Designing an antibody Fv against phosphoribosylglycinamide formyltransferase 1

The target is phosphoribosylglycinamide formyltransferase 1 from a Pyrinomonadaceae bacterium.

Target sequence (possibly a single domain; residues unprefixed): MRIIKKPLLDAFAGRIINIHPALLPSFPGLNVQKKALEWGVKFSGCTVHFVDDTVDGGPIIVQAAVPVLDDDTPEKLAERILKEEWRIYTEAINLVLSGKYKIDGRRVIRTDG

Starting Fv (H: heavy, L: light, each numbered sequentially): VH: QVQLVQSGAEVKKPGSSVKVSCKASGYTFTRFWMHWVRQAPGQGLEWMGWIKPYDDKTQYNEKFKGRVTITADKSTSTAYMELSSLRSEDTAVYYCARWTISALYWGQGTTVTVSS VL: DIQMTQSPSSLSASVGDRVTITCKASQNIFLGLAWYQQKPGKAPKSLISSLGLLQSGVPSRFSGSGSGTDFTLTISSLQPEDFATYFCQQRFSNARTFGQGTKVEIK

Co-folded model of the target and the binder:
Amino acid sequence: MRIIKKPLLDAFAGRIINIHPALLPSFPGLNVQKKALEWGVKFSGCTVHFVDDTVDGGPIIVQAAVPVLDDDTPEKLAERILKEEWRIYTEAINLVLSGKYKIDGRRVIRTDG
Amino acid sequence: QVQLVQSGAEVKKPGSSVKVSCKASGYTFTRFWMHWVRQAPGQGLEWMGWIKPYDDKTQYNEKFKGRVTITADKSTSTAYMELSSLRSEDTAVYYCARWTISALYWGQGTTVTVSS
Amino acid sequence: DIQMTQSPSSLSASVGDRVTITCKASQNIFLGLAWYQQKPGKAPKSLISSLGLLQSGVPSRFSGSGSGTDFTLTISSLQPEDFATYFCQQRFSNARTFGQGTKVEIK
């Protein structure tokens, strides 16, 4: 896995790919961690997807599931998800730079393995 | 099948306005942006702007500052581009387009001729 | 808005030639550049998406390279059906601006 410098990450965010701190399509928009806790989900996570000219965003590249613990606050859950955000964001950027994938409608199909 | 069907050719005098329509079918109109692009004879493609039919938000190319208005009618799945204060250099083919990473759809084009 | 400059504006080539077309952005757009082919009287056709991906059904003789501000479209062995005008487009900003085009003509 390539180490991705912050300027590259910042340039990708919201322009080419986007990361959202939920398992899309669940909990789009703002205040995601509070909403997840109020709904009582047992798993949350994060999603990296392509930016596209659509309301719903583009095809999903990678997701990571994160358990919701009984003593979670929005801040604790966000912190646990954030560790996975960095991991999968880096993974997604490396995949995109490698070109080892295909897009079939909304499906991103890896060709790197 | 996604289709974008545009209104017919128009001949206009300088100083007037033109409104081109683009009727979309085969997909959920409100879930995708609609772009407008023009191409003058022998020239390149020029992006004019987009609209999000979902909330009518728009962005326009600065070149057309105050002369272009893009609208959408959700009930008829139709986007419109209106260009005012026409000049001879506005003579072009005007396209609507729906772009995604996986699929690219264009209307058939509408020729607008501006002549005195 | 981000300005896109293509070169050359036109070129003449023979079947079998290697053709290169360049596109320069007025600012860093990273990988956010797409390439299109247009034949007379037709709407443009996508060749290479942003991110350098060859579109489905596009022959492997087409390839895109570059990042940042300087990008190249290469046709490794020109075929009769490749005589057309080629455009780059930046997709980094929402403005989706195009280069002015490069016409590839038969010699």

All structures here are computer models, and every binding outcome is predicted from them rather than measured.

1. The variant is H:F32T/H:W33H/L:R91D. In the starting design, H:F32 rests on target T54, H:W33 covers D53 and T54 while its backbone hydrogen-bonds to that of D53, and L:R91 salt-bridges D53. When these swaps are introduced, the predicted complex is far weaker. No reliable pose emerges, but placing a carboxylate beside D53 probably turns attraction into repulsion, and shrinking the aromatics may add to the loss.

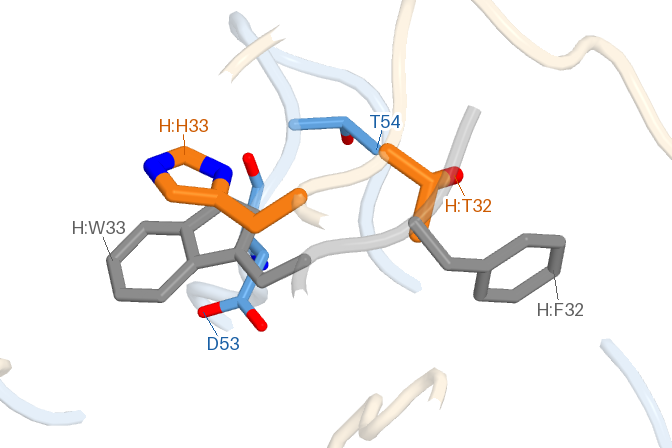
H:W33H and H:F32T near D53 and T54, with old side chains gray, new ones orange and target residues blue. Throughout, dashed lines are the polar contacts of just the one model drawn; the text goes by what most predictions agree on, which may be fewer bonds.

2. H:H35K/L:F92D replaces a histidine that hydrogen-bonds to D53 and a phenylalanine lying against R15 and I16. When you put these into the binder, predicted affinity falls sharply. The model cannot place the variant with confidence. Lysine may not reproduce the histidine's bonding geometry despite its suitable charge, and aspartate is a poor partner for nonpolar I16.

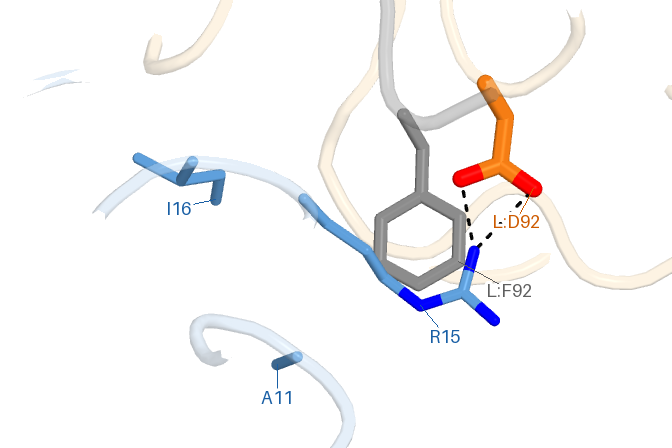
L:F92D beside target A11, R15 and I16.

3. L:L31I/L:L53V changes two leucines, the first touching L97 and the second Y101 and I103. As a result, predicted affinity is gained, and this becomes the best design so far. L:I31 meets V96, while L:V53 only grazes its old partners. Elsewhere, L:L51 gains a backbone hydrogen bond to Y101, H:R31 settles against V55 and L:F92 reaches A11, though H:S102 loses its hydrogen bond to G105. The beta-branched side chains may let the whole Fv seat better.

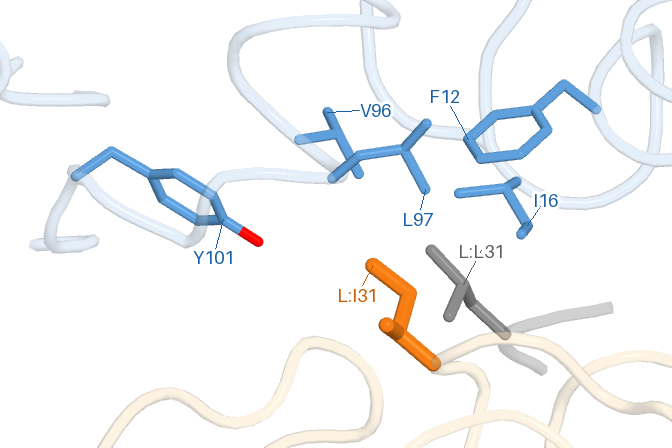
L:L31I among target F12, I16, V96, L97 and Y101.

4. In H:I101R/H:S102D/L:R96S, the outgoing isoleucine contacts F50, D52 and I103 and bonds to D52 through its backbone. The serine touches G105, and the arginine pairs with D53. Edited this way, the binder is expected to bind far less strongly. There is no dependable pose to inspect, but forcing charge onto a largely hydrophobic patch while deleting a salt bridge is a plausible cause.

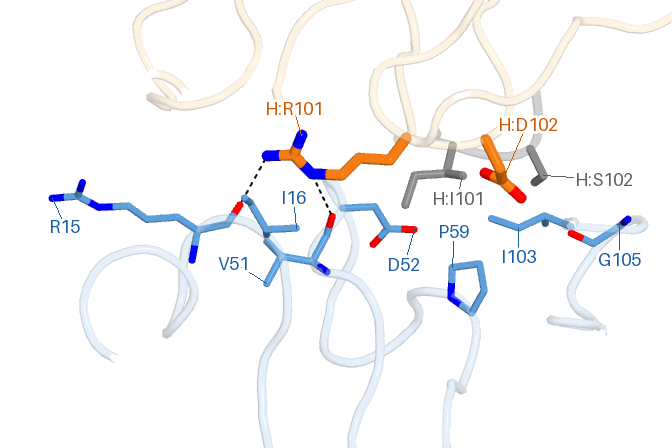
H:I101R and H:S102D near target D52, P59, I103 and G105.

5. H:W99Y/L:R91Y swaps a tryptophan that skims D52 and D53 and an arginine that salt-bridges both. Against the target, this form is predicted to perform far worse than the best design so far. H:Y99 stays marginal, and L:Y91 hydrogen-bonds to D53. H:W33 comes off T54, and D52 loses its contact with H:T100 and its bond to the H:I101 backbone. A neutral hydroxyl apparently cannot stand in for a positive charge at this acidic loop.

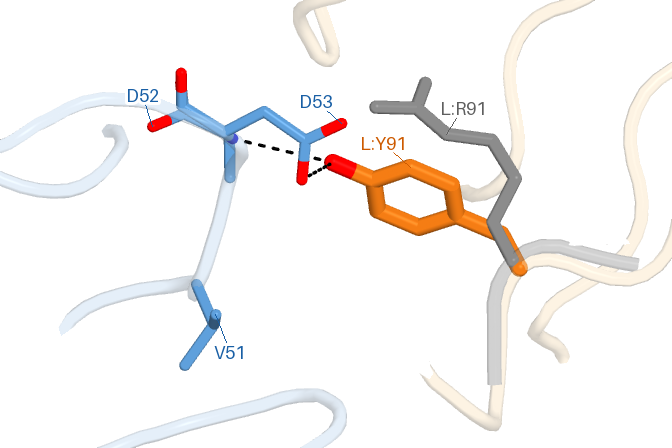
L:R91Y beside target V51, D52 and D53.

6. L:F30V/L:F92Y alters two rings, L:F30 against L8, A11, F12 and I16, and L:F92 against A11, R15 and I16. When the pair is introduced, the modelled complex is tighter, and both swaps are carried forward. L:V30 touches F12, while L:Y92 keeps the old ring's contacts and adds a hydrogen bond to the A11 backbone. The bond from L:L51 to Y101 disappears. Adding a hydroxyl without sacrificing packing may explain the gain, though the valine could also contribute.

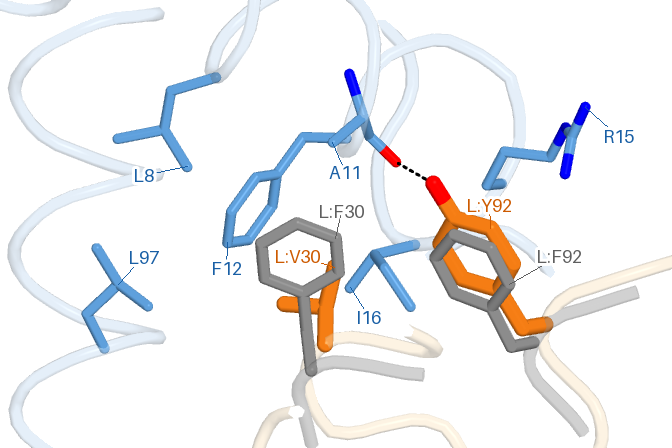
L:F92Y and L:F30V with target L8, A11, F12, R15 and I16.

7. H:F32N/H:W33N/L:R91D replaces the aromatics covering D53 and T54, along with an arginine paired with D53. When you put these swaps in, computed affinity drops steeply, and the binding geometry is left uncertain. As in variant 1, the likely trouble is an acid facing an acid, combined with lost ring surface.

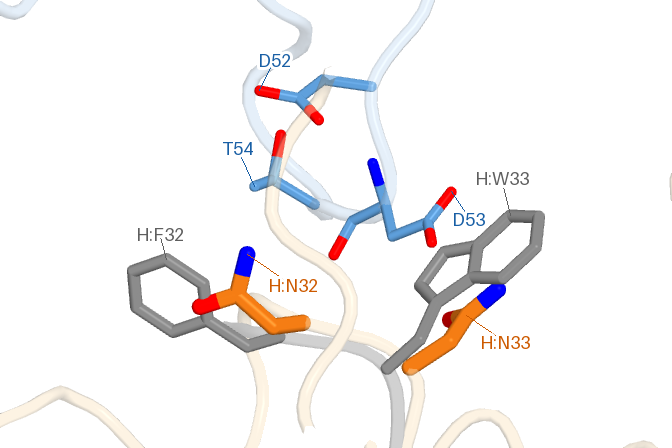
H:W33N and H:F32N laid onto the earlier design's pose, near target D52, D53 and T54.

8. H:W33V/H:I101K exchanges the tryptophan over D53 and T54 and the isoleucine against F50, D52 and I103. As a result, a great deal of predicted affinity is lost. The model finds no convincing pose. Valine probably covers less of the loop, and lysine would pay to shed its water beside F50 and I103, even with D52 nearby.

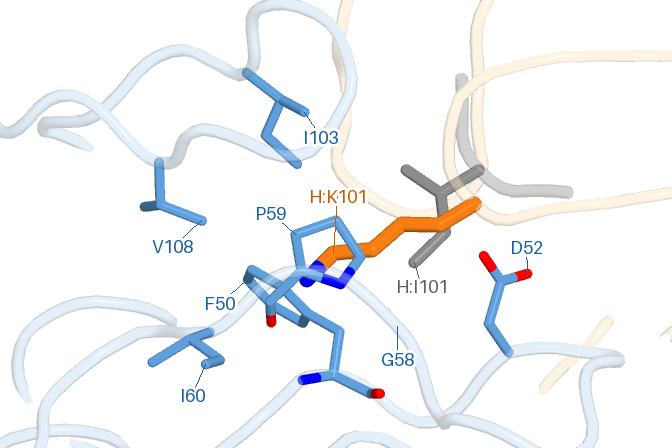
H:I101K laid onto the earlier design's pose, among target F50, D52, P59 and I103.

9. H:W99R/H:T100D/L:Y92W involves the tryptophan skimming D52 and D53, a threonine touching D52, and the tyrosine that bonds to A11 and lies along R15 and I16. With these swaps, the binder is expected to bind much less strongly. Its placement is unreliable, so the cause is open. Aspartate may repel D52, and tryptophan brings extra bulk to L:92 without the hydroxyl.

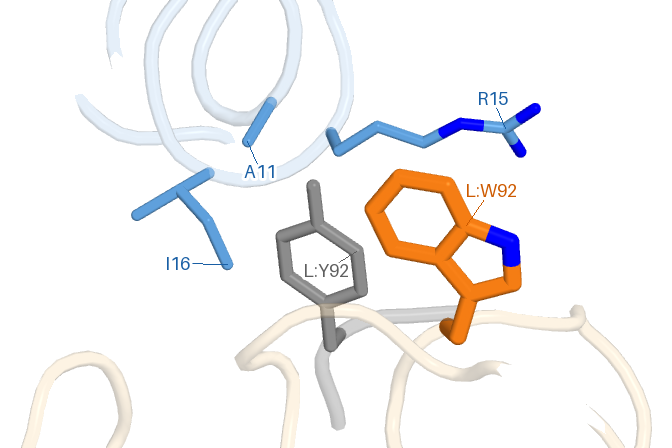
L:Y92W beside target A11, R15 and I16.

10. H:W33F/H:W99L/L:S50T changes the tryptophan over D53 and T54, the tryptophan at the edge of D52 and D53, and a serine with no consistent target contact. This form is predicted to perform better than the best design so far and takes its place. H:F33 preserves the packing and backbone bond, H:L99 remains peripheral, and L:T50 brushes F50 and Y101. Firmer contacts appear elsewhere (H:K52 with V55, H:I101 with P59, L:I31 with F12), although L:Y92 keeps only its hydrogen bond at A11. Trimming the tryptophans may let neighboring loops settle closer.

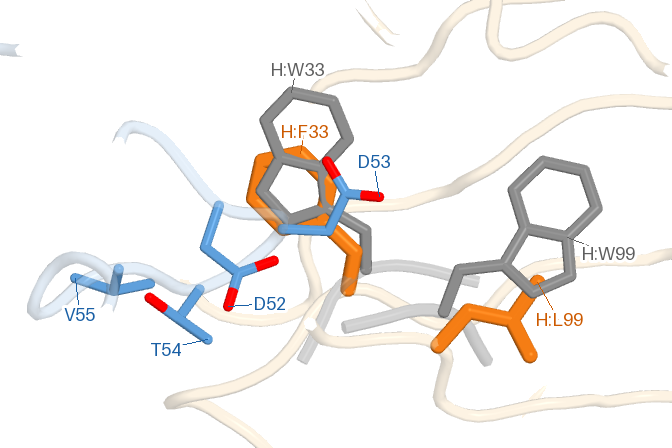
H:W33F and H:W99L along target D52, D53, T54 and V55.

11. H:R31Y/L:S56W replaces an arginine that contacts V55 and salt-bridges D56, plus a serine that touches D104 and pairs backbone to backbone with I103. When these are introduced, the predicted complex is weaker. H:Y31 retains the backbone bond to V55 and spreads over T54, V55 and D56, but cannot form the salt bridge. L:W56 touches D104 without bonding to I103. The added ring surface seems not to repay the lost polar interactions.

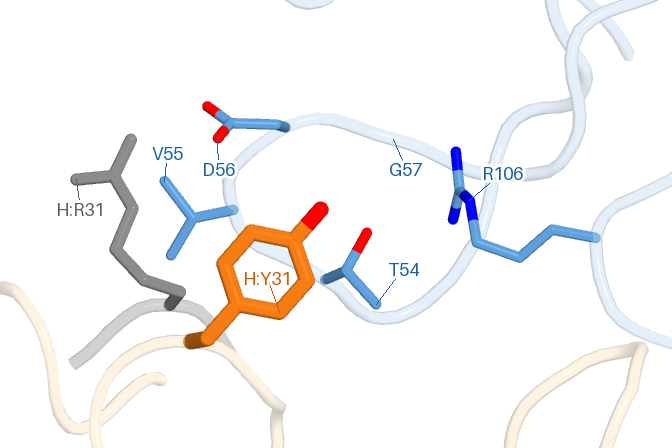
H:R31Y near target T54, V55 and D56.

12. L:I31L/L:S93N restores leucine where isoleucine now contacts F12 and I16, and changes a serine that just reaches R15. When you put these into the binder, predicted affinity falls. L:L31 shifts to V96 and L97, while L:N93 remains at the fringe of R15. Together with variant 3, this suggests that isoleucine's shape fits better, though neither comparison isolates it.

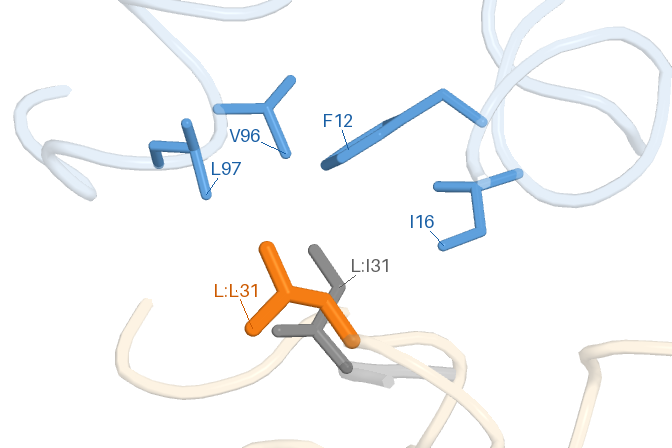
L:I31L among target F12, I16, V96 and L97.

13. L:G32E/L:R91T swaps a glycine that grazes I16 and the arginine bridging D52 and D53. As a result, much of the computed affinity is lost. L:E32 lies against I16, and L:T91 makes no lasting contact. The contacts that H:K52, H:I101 and L:I31 gained in variant 10 also vanish. Losing the cation probably hurts, as may setting a carboxylate on a hydrophobic side chain.

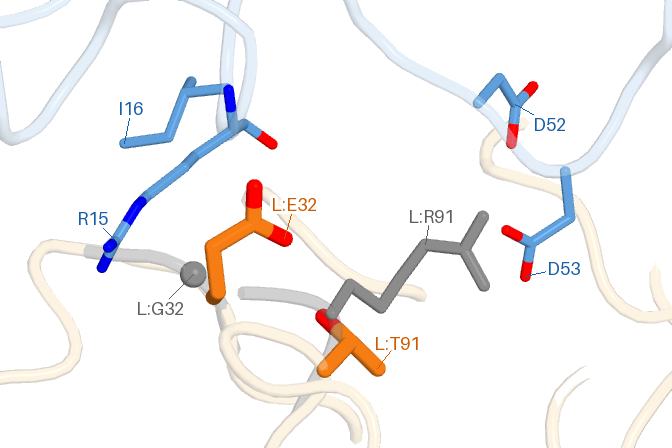
L:R91T and L:G32E near target R15, I16, D52 and D53.

14. H:F33N/L:V53M/L:R91H changes the ring over D53 and T54, the valine now resting on Y101, and the same bridging arginine. So edited, the binder is expected to bind far less strongly. No trustworthy pose results. Histidine is shorter than arginine and mostly neutral, and asparagine lacks a ring, so both likely loosen the hold on the acidic loop. The methionine's effect cannot be separated out.

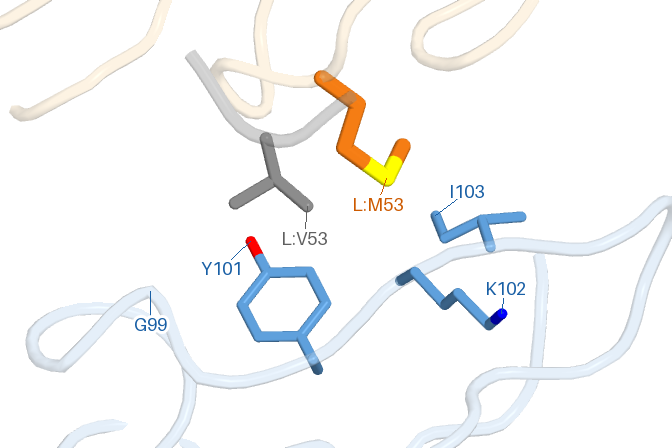
L:V53M beside target G99, Y101, K102 and I103.

15. H:R31G/L:S56D/L:Y92I replaces the arginine at V55 and D56, the serine at I103 and D104, and the tyrosine bonded to A11. This form is predicted to perform far worse than the best design so far. H:G31 keeps only the backbone bond to V55, L:D56 disengages, and L:I92 contacts R15 and I16 without bonding to A11. L:V30 gains A11, but H:K52 leaves V55 and H:I101 leaves P59 and I103. Removing polar anchors around the rim seems to loosen the center too.

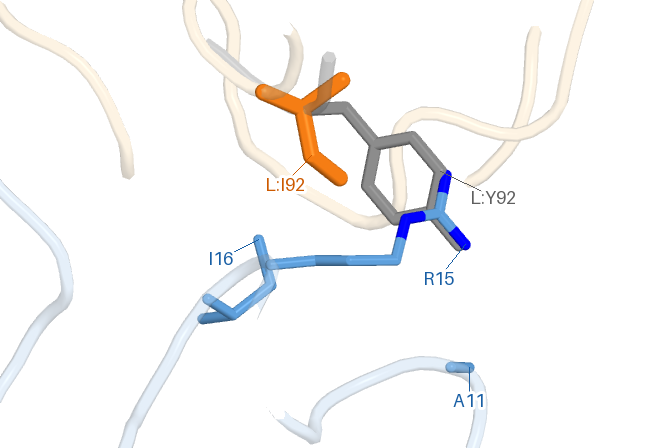
L:Y92I beside target A11, R15 and I16.

16. H:F33R/H:I101L alters the ring covering D53 and T54 and the isoleucine nestled among F50, D52, P59 and I103. When both are introduced, the modelled complex is far weaker. H:R33 gains a salt bridge to D53 but gives up T54, and H:L101 loses P59. H:R31 and H:K52 also stop packing against V55, as does L:S56 against D104. An extra ion pair apparently does not compensate for a poorer fit.

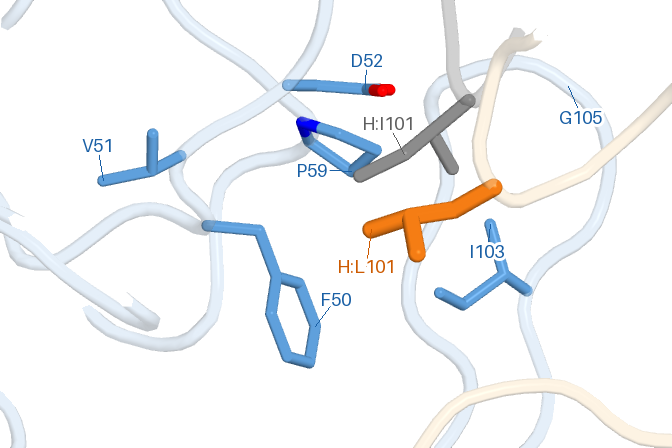
H:I101L among target F50, D52, P59 and I103.

17. H:S102G/L:I31P/L:S49D changes a serine on G105, the isoleucine on F12 and I16, and a framework serine that brushes I103. When you put these in, predicted affinity falls a long way. L:P31 keeps both partners, but neither H:G102 nor L:D49 holds a steady contact. L:Y92 gains a hydrogen bond to R15, while H:K52, L:V30 and L:S56 lose V55, I16 and D104, respectively. Glycine and proline may disturb their loops, and the aspartate may be unwelcome near I103.

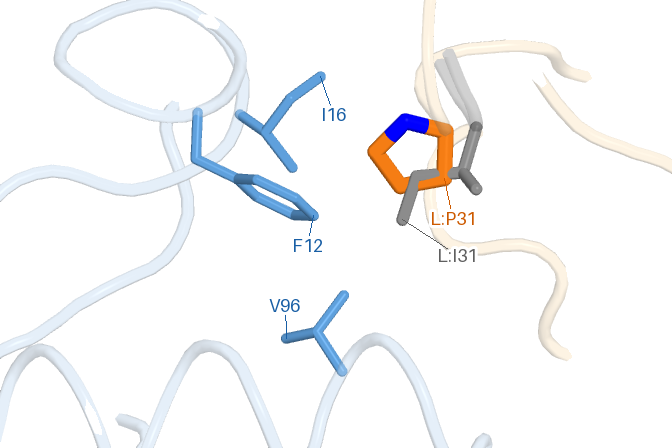
L:I31P near target F12, I16 and V96.

The best design overall is variant 10, which carries H:W33F/H:W99L and L:F30V/L:L31I/L:S50T/L:L53V/L:F92Y. It is predicted to bind far better than the starting Fv, with moderate confidence in the modelled interface.

Final sequence: VH: QVQLVQSGAEVKKPGSSVKVSCKASGYTFTRFFMHWVRQAPGQGLEWMGWIKPYDDKTQYNEKFKGRVTITADKSTSTAYMELSSLRSEDTAVYYCARLTISALYWGQGTTVTVSS VL: DIQMTQSPSSLSASVGDRVTITCKASQNIVIGLAWYQQKPGKAPKSLISTLGVLQSGVPSRFSGSGSGTDFTLTISSLQPEDFATYFCQQRYSNARTFGQGTKVEIK

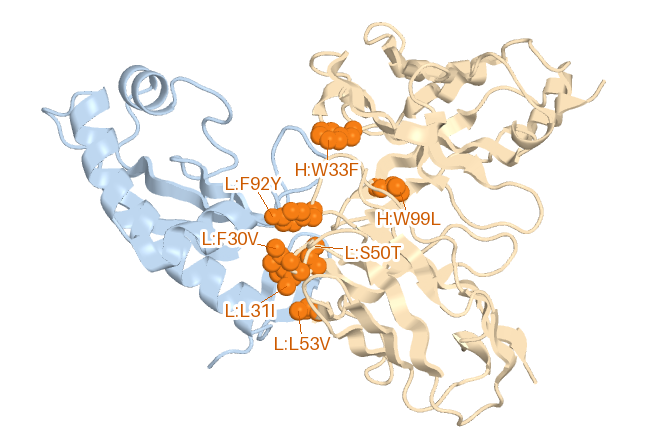
The whole final complex, with the target pale blue, the binder pale orange and side chains that differ from the start as orange spheres.

So what does this target want? Every variant combines swaps, so individual preferences are inferences. The predictions favor a firm grip on the acidic loop from D52 to D56: arginines at L:91, L:96 and H:31, a hydrogen-bonding histidine at H:35, and aromatic rings at H:32 and H:33. Beside that loop, they favor isoleucine at H:101 against F50, P59 and I103, and accept leucine at the peripheral H:99.

On the light chain, they favor compact, beta-branched hydrophobics at L:30 and L:31 for F12 and I16, and at L:53 for Y101. Tyrosine at L:92 combines packing with a bond to the A11 backbone, and serine at L:56 allows backbone pairing with I103.

The predictions argue against acids near D52 and D53, replacing L:R91, putting charge at H:101, losing the ring at H:33, and trading polar anchors for bulk. Added positive charge is no shortcut either, since it appears to help only where the side chain also fits.